A nanobody against liver fatty acid-binding protein

The starting design is a nanobody whose long CDR3 loop reaches between the helices and strands of its target, liver fatty acid-binding protein. All structures and binding effects described here come from computation, not measurement.

Target sequence: MNFSGKYQLQSQENFEPFMKAVGVPEDFIQKGKDLKGTTEIVQNGKHFKITVSSGTKVTKNEFTLGQECEIETMSGEKVKAVIDMEGNNKLVTTLKNIKSVTEISGDTLTNTMTLGDIVFKRISKRI

Starting binder sequence: QWQLVESGGGLVQAGGSLRLSCTASGFTLSRFTTAWYRQTAGNEREWVAFINSDGDTRYAKSVKGRFTISRDNAKNTVYLQMNSLKPEDTAVYYCATSFFYDLLDEDLEYWGQGTPVTVSS

This is the structural model for those sequences.
């Protein structure tokens, strides 16, 4: 199973509860609902290149499974992470105390983020 | 109920200094990353500096050593101290707050309205 492809968000579950638990202001949450971006994944063996595009902003990161990397955010902040694969279809990591599991199944990419008791899920399709 | 307001811009001669302020109301800035960007006409916004929730800072190469970002939590304000200003620093300066939660998704970002800075030769 290969993660490579371009993906567009189809649906989200628990976006508002998740952001409220983090402390994001209500007006900020409402504006964030309309964000439309695309994500491109290029996988070559254990090496991944991720491109997140939103309007005029593009964030590019790359990592090798099991090796510590620095993820650059859109604000220019760098976050240390180790991304591992479970089985042949799940990427698992923790970023700033948020557990993230990304699963590929056919053309469907499911990203599940957990912080405390809140589980936020994003479902995207390969385009 | 909430907003980000930049202030402190203006006209200054090359070699001079200005201090920009970004004040939040309705939410706590120190829980998020705050960054300064700048934009000249016809160009994309350029990242300048950030301060994160842990107090870590980073600077664009073009401003390192001349600009300092800081935060006053009691005033809910982030500052950009700009020293040794050059005509190339002329731009509209924007404050933005952001929340990073996922590698595969765009950050949540919120922007102020901008404060113009002009550096004359």
């Amino acid at each position: 199973m290969n993660f490579s492809g371009k993906y567009q968000l189809q649906s989200q579950e628990n976006f508002e509860p998740f952001m409220k638990a983090v402390g994001v202001p209500e007006d900020f949450i409402q504006k964030g609902k309309d964000l439309k971006g695309t994500t491109e994944i290029v996988q070559n063996g254990k090496h991944f290149k991720i491109t997140v595009s939103s309007g005029t902003k593009v964030t590019k990161n790359e990592f090798t499974l099991g090796q510590e990397c620095e993820i650059e955010t859109m604000s220019g902040e760098k976050v240390k992470a180790v991304i591992d694969m479970e089985g042949n279809n799940k990427l698992v990591t923790t970023l700033k105390n948020i557990k993230s599991v990304t699963e590929i199944s056919g053309d469907t990419l499911t990203n599940t983020m957990t912080l405390g008791d809140i589980v936020f899920k994003r479902i995207s399709k390969r385009i | 109920q909430w907003q980000l307001v930049e202030s402190g811009g203006g006209l200054v001669q090359a070699g001079g200094s200005l201090r920009l302020s970004c004040t939040a109301s309705g939410f706590t800035l120190s829980r998020f990353t705050t960054a300064w960007y700048r934009q000249t006409a016809g160009n994309e916004r350029e990242w300048v500096a950030f301060i994160n929730s842990d107090g870590d800072t980073r600077y664009a190469k073009s401003v390192k050593g001349r600009f300092t970002i800081s935060r006053d939590n009691a005033k809910n304000t982030v500052y950009l101290q700009m020293n040794s200003l050059k005509p190339e620093d002329t731009a509209v300066y924007y404050c933005a707050t952001s929340f990073f939660y996922d590698l595969l998704d765009e950050d949540l970002e919120y922007w102020g309205q901008g404060t113009p800075v002009t550096v004359s030769s």

Numbering runs sequentially along each chain, not by an antibody scheme. Binder residues Phe99 to Tyr110 form most of the interface, mixing hydrophobic packing with polar contacts, while binder Thr33, Phe50 and Asn52 gather around target Glu77. All mutations are in the binder, and each trial is compared with the parent sequence, the best design so far.

Binder Arg31 hydrogen-bonds to the backbone of target Val22, and binder Leu108 rests against target Phe15, Met19 and Phe28. What would you expect Arg31→Lys/Leu108→Val to do to binding? Probably weaken it, the prediction says. Lys31 holds no steady contact and Val108 loses target Phe15, so shorter reach at either position may be responsible.

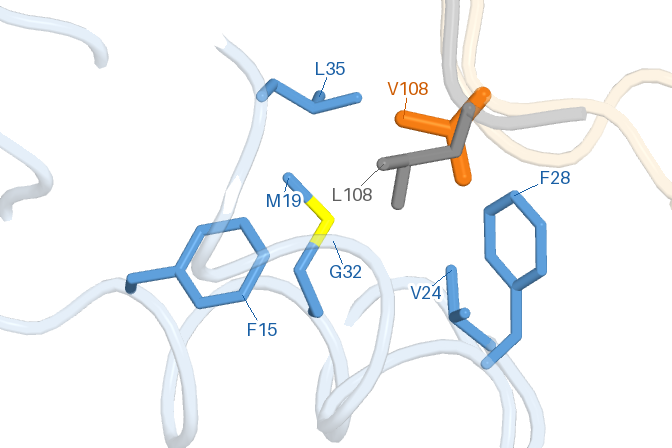
Leu108→Val near target Phe15, Met19 and Phe28, with the old side chain gray, the new one orange and target residues blue. Here and below, any dashes link polar atoms that lie close in one sampled model; a bond that most other predictions lack is treated as absent in the text.

Binder Phe100 touches target Ile71, Thr73, Val79 and Leu95, while binder Leu104 meets target Thr39, Ile50 and Thr102. What's the verdict on Phe100→Ser/Leu104→Trp? Unfavourable, with weaker predicted binding. No reliable pose emerges, but serine may leave a hydrophobic gap, or tryptophan may crowd its site.

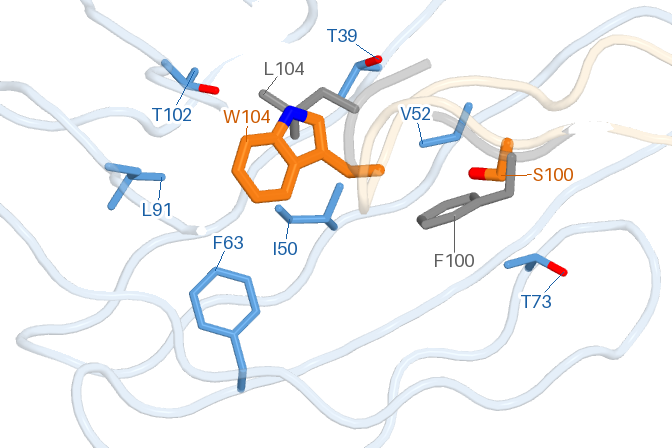
Phe100→Ser/Leu104→Trp among target Thr39, Ile50, Phe63 and Thr73.

Next to binder Leu104 and its contacts with target Thr39 and Ile50, binder Asp105 forms a salt bridge with target Arg122. Does Leu104→Phe/Asp105→Thr tighten or loosen the hold on the target? Neither; predicted binding is about equal, and the parent sequence stays. Phe104 keeps a backbone hydrogen bond to target Thr39 and reaches Ile41, Phe63 and Leu91, while binder Thr105 only packs against the arginine. New packing may offset the lost charge pair.

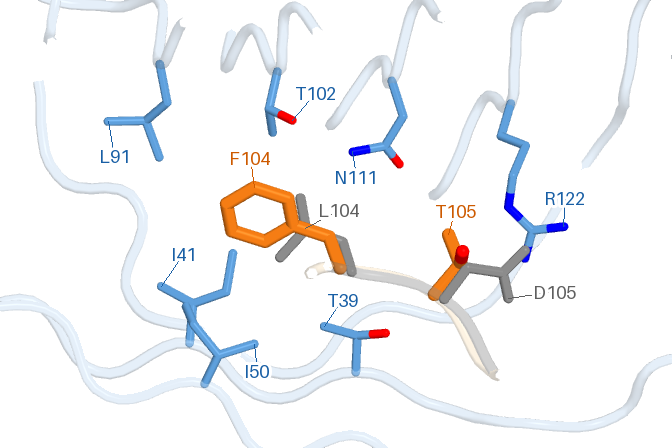
Leu104→Phe/Asp105→Thr with target Thr39, Ile41, Leu91 and Arg122.

Binder Asp102 hydrogen-bonds to target Ser100 and Asn111, and binder Leu104 lies against target Ile50. How would you expect Asp102→Gly/Leu104→Asp to affect binding? It is predicted to weaken it greatly. The pose is uncertain, though removing hydrogen bonds and putting charge in a greasy site could both be costly.

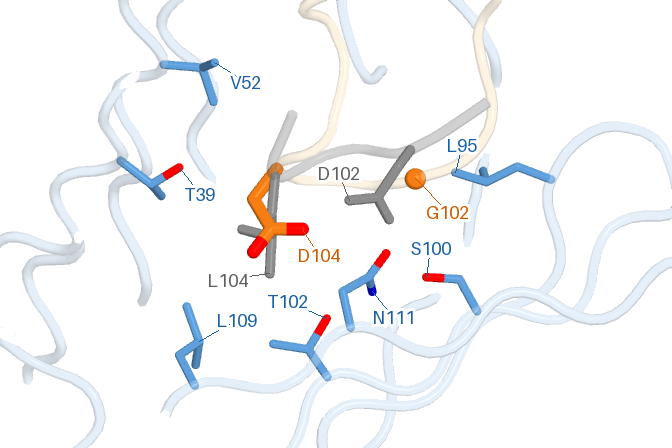
Asp102→Gly/Leu104→Asp near target Thr39, Ser100, Thr102 and Asn111.

Binder Arg31 bonds to the target's Val22 backbone, and binder Glu109 pairs with target Lys57. What's the verdict on Arg31→Tyr/Glu109→Val? Unfavourable, with much weaker computed binding. The binder cannot be placed confidently. Valine cannot form the salt bridge, which is one plausible cause.

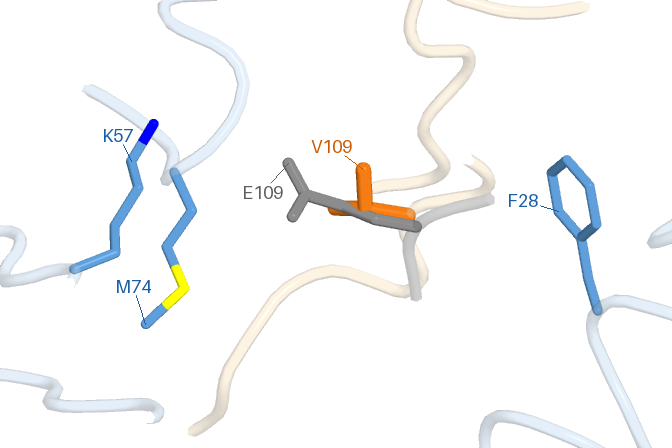
Glu109→Val beside target Phe28, Lys57 and Met74.

Binder Ser98 only grazes target Ser75, and binder Asp105 pairs with target Arg122. With Ser98→His/Asp105→Thr, does the nanobody bind better or worse than the parent sequence? Better, as modelled, and both mutations carry forward. His98 packs against target Ser75, and binder Thr105 hydrogen-bonds to the arginine. Histidine may fill spare room while threonine preserves a polar link.

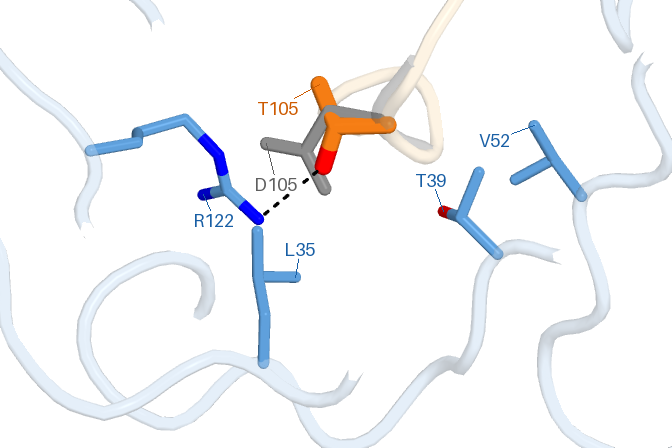
Asp105→Thr with target Leu35, Thr39 and Arg122.

In this parent sequence, binder Arg31 brushes target Val22 and Gly23, while binder Asp102 bonds to target Ser100 and touches Met113. What should Arg31→Phe/Asp102→Phe do to binding? Weaken it sharply, by prediction. There is no trustworthy pose to explain this, although a bulky ring may fit poorly where aspartate made a hydrogen bond.

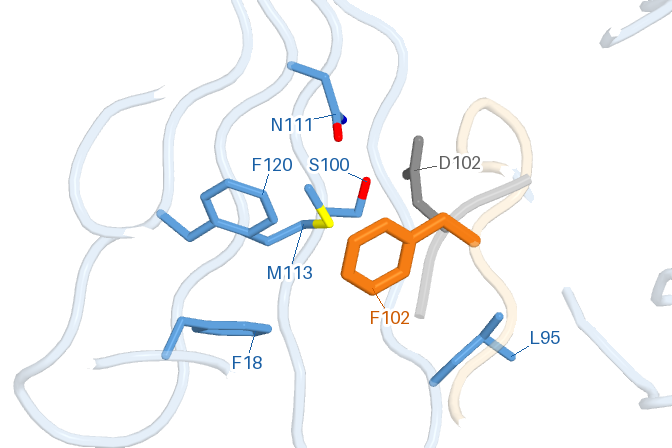
Asp102→Phe among target Ser100, Asn111, Met113 and Phe120.

With binder His98 against target Ser75 and binder Asp102 bonded to target Ser100, what's the verdict on His98→Ser/Asp102→Gly? Unfavourable: modelled binding weakens. Ser98 and Gly102 scarcely reach target Ser75 and Leu95, respectively, suggesting that the smaller residues give up useful contact. The drop is milder than when Gly102 came with Asp104, hinting that the latter carried its own cost, though the parent sequences differ.

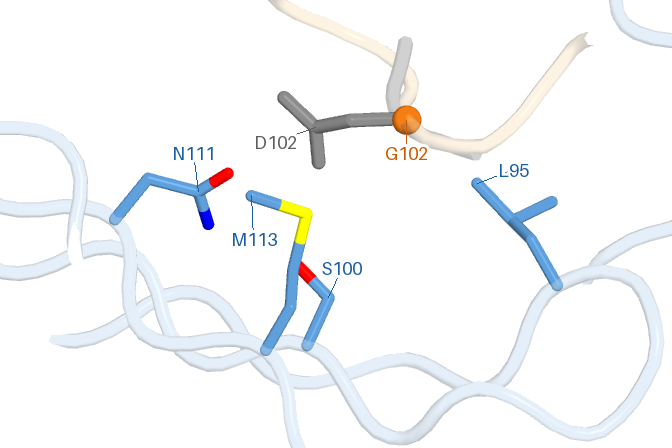
Asp102→Gly near target Leu95, Ser100 and Met113.

Binder Phe99 covers target Met19, Val22 and Val24, and binder Leu103 nestles against target Ile50, Ile83 and Leu95. Does Phe99→Trp/Leu103→Gly leave the nanobody holding its target more or less tightly than the parent sequence? Far less tightly, in the prediction. Trp99 retains only target Val24, binder Gly103 makes little contact, and its neighbour Leu104 loses target Thr39 and Ile50. Glycine may loosen the loop, and the larger ring may fit badly.

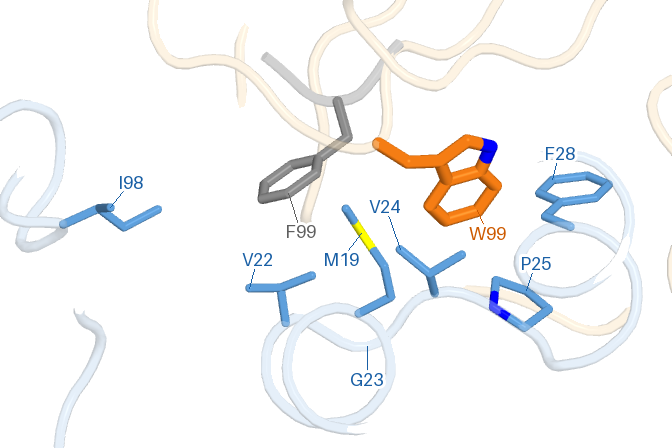
Phe99→Trp beside target Met19, Val22 and Val24.

Binder Ser53 has no steady partner, while binder Tyr110 hydrogen-bonds to target Asp27 and touches Phe28. What would you expect from Ser53→Asp/Tyr110→Phe? Stronger binding is predicted, and this becomes the parent sequence. Asp53 forms a salt bridge with target Lys96, despite the like charge of target Glu77 nearby. Binder Phe110 settles against target Val24, Pro25 and Phe28. Either the charge pair or the nonpolar fit could explain the gain.

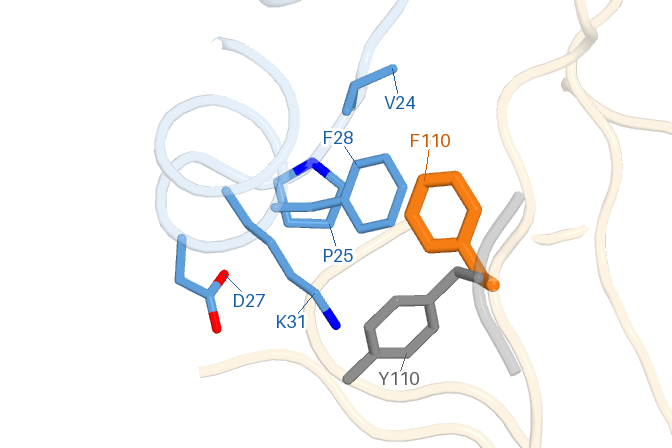
Tyr110→Phe with target Val24, Pro25, Asp27 and Phe28.

Binder Phe32 lies on target Val22 and Val24, and binder Tyr101 on target Phe18, Met19, Met113 and Phe120. What's the verdict on Phe32→Leu/Tyr101→Ile? Unfavourable, with far weaker expected binding. Leu32 has no lasting contact and Ile101 keeps only target Met19. Hydrophobicity apparently cannot replace the reach of the rings.

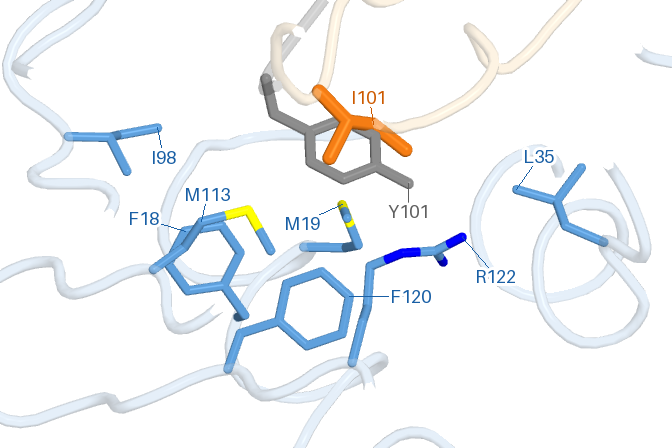
Tyr101→Ile among target Phe18, Met19, Met113 and Phe120.

Binder Thr105 bonds to target Arg122, and binder Leu108 touches target Met19, Val24 and Phe28. Is binding stronger or weaker after Thr105→Trp/Leu108→Met? Neither; computed binding looks about equal, so the parent sequence stands. Trp105 trades the hydrogen bond for added packing on target Leu9, Lys36 and Gly37, while binder Met108 loses target Val24. Gains and losses may cancel.

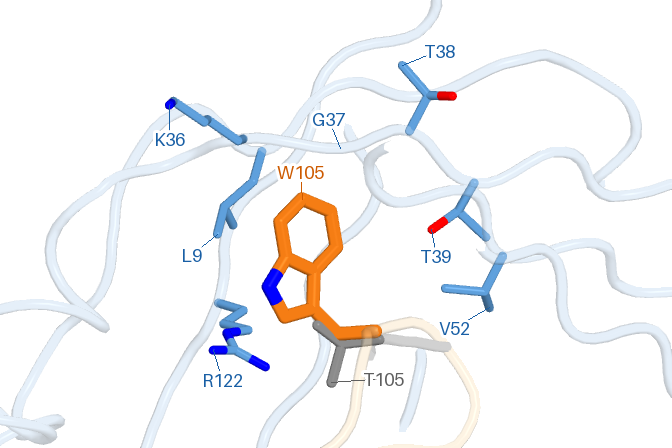
Thr105→Trp near target Leu9, Lys36, Gly37 and Arg122.

Binder Phe50 lies over target Gly76 and Glu77, while binder Arg58 has no steady target contact. What might Phe50→Tyr/Arg58→Gly do to binding, if anything? It is predicted to strengthen it, and both mutations are kept. Tyr50 touches the same residues, and Gly58 gains no partner. Binder Trp47 picks up target Gly76, but binder Asp107 loses its hydrogen bond to the target's Met74 backbone. These contacts do not clearly explain the gain.

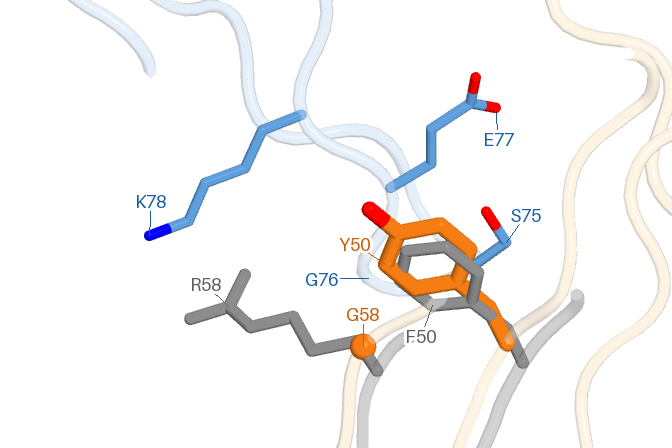
Phe50→Tyr/Arg58→Gly with target Ser75, Gly76, Glu77 and Lys78.

Binder Asp107 touches target Met74, and binder Phe110 covers target Val24, Pro25 and Phe28. What's the verdict on Asp107→Thr/Phe110→Asn? Unfavourable: predicted binding falls steeply. Thr107 still meets the methionine, but Asn110 merely skims target Phe28 and Lys31. Lost ring packing seems a likely cause, though neither mutation is tested alone.

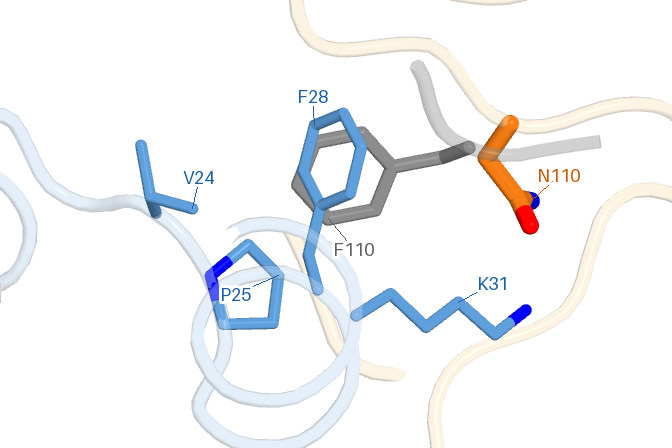
Phe110→Asn beside target Val24, Pro25, Phe28 and Lys31.

Binder Tyr101 contacts target Met19, Met113 and Phe120, and binder Asp102 bonds to target Ser100 and Asn111. Does the design with Tyr101→Phe/Asp102→Pro bind better or worse than the parent sequence? Much worse, as computed. Phe101 keeps the same partners, while Pro102 packs against target Leu95, Ile98, Ser100 and Met113 without the hydrogen bonds. Their loss or proline's rigidity may be to blame, though the missing tyrosine hydroxyl could also matter.

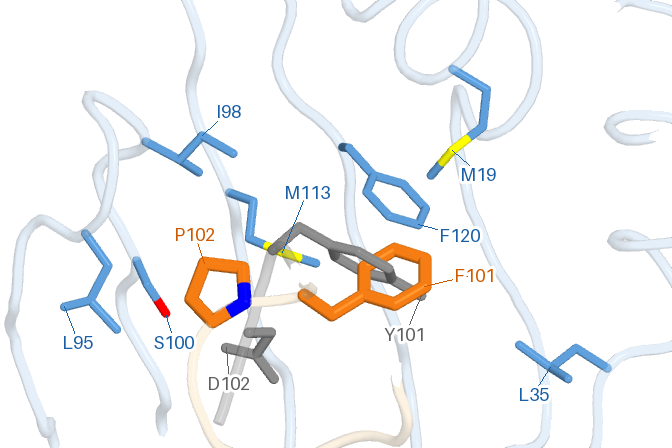
Tyr101→Phe/Asp102→Pro among target Met19, Ser100, Met113 and Phe120.

The best design carries Phe50→Tyr/Ser53→Asp/Arg58→Gly/Ser98→His/Asp105→Thr/Tyr110→Phe. It is predicted to bind far better than the starting design, with a confidently modelled interface.

Final binder sequence: QWQLVESGGGLVQAGGSLRLSCTASGFTLSRFTTAWYRQTAGNEREWVAYINDDGDTGYAKSVKGRFTISRDNAKNTVYLQMNSLKPEDTAVYYCATHFFYDLLTEDLEFWGQGTPVTVSS

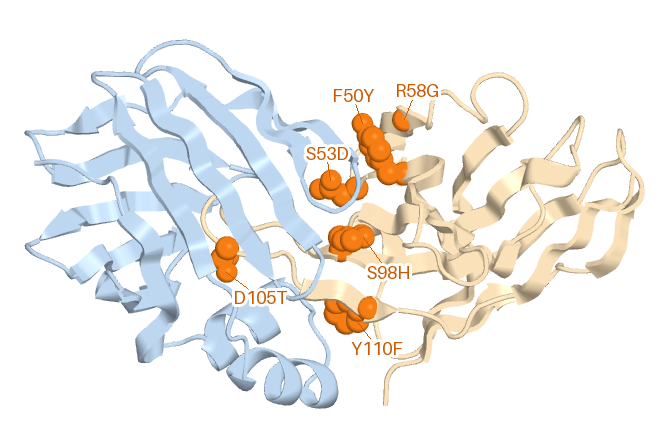
The final complex, with the target pale blue, the binder pale orange and side chains that differ from the start as orange spheres.

Against this target, the predictions favour a largely hydrophobic CDR3: rings at binder positions 99, 100, 101 and 110, and leucine-sized side chains at 103, 104 and 108, with Phe104 and Met108 apparently tolerated. They also favour specific polar partners, namely binder Asp102 for target Ser100 and Asn111, binder Glu109 for target Lys57, and binder Asp53 for target Lys96. Binder His98, Tyr50 and Gly58 accompany gains, and position 105 accepts varied side chains.

Because mutations come in pairs, these individual preferences remain inferences. The predictions argue against shrinking the hydrophobic CDR3 side chains or making them polar, and against replacing binder Asp102, since every variant lacking it fares worse.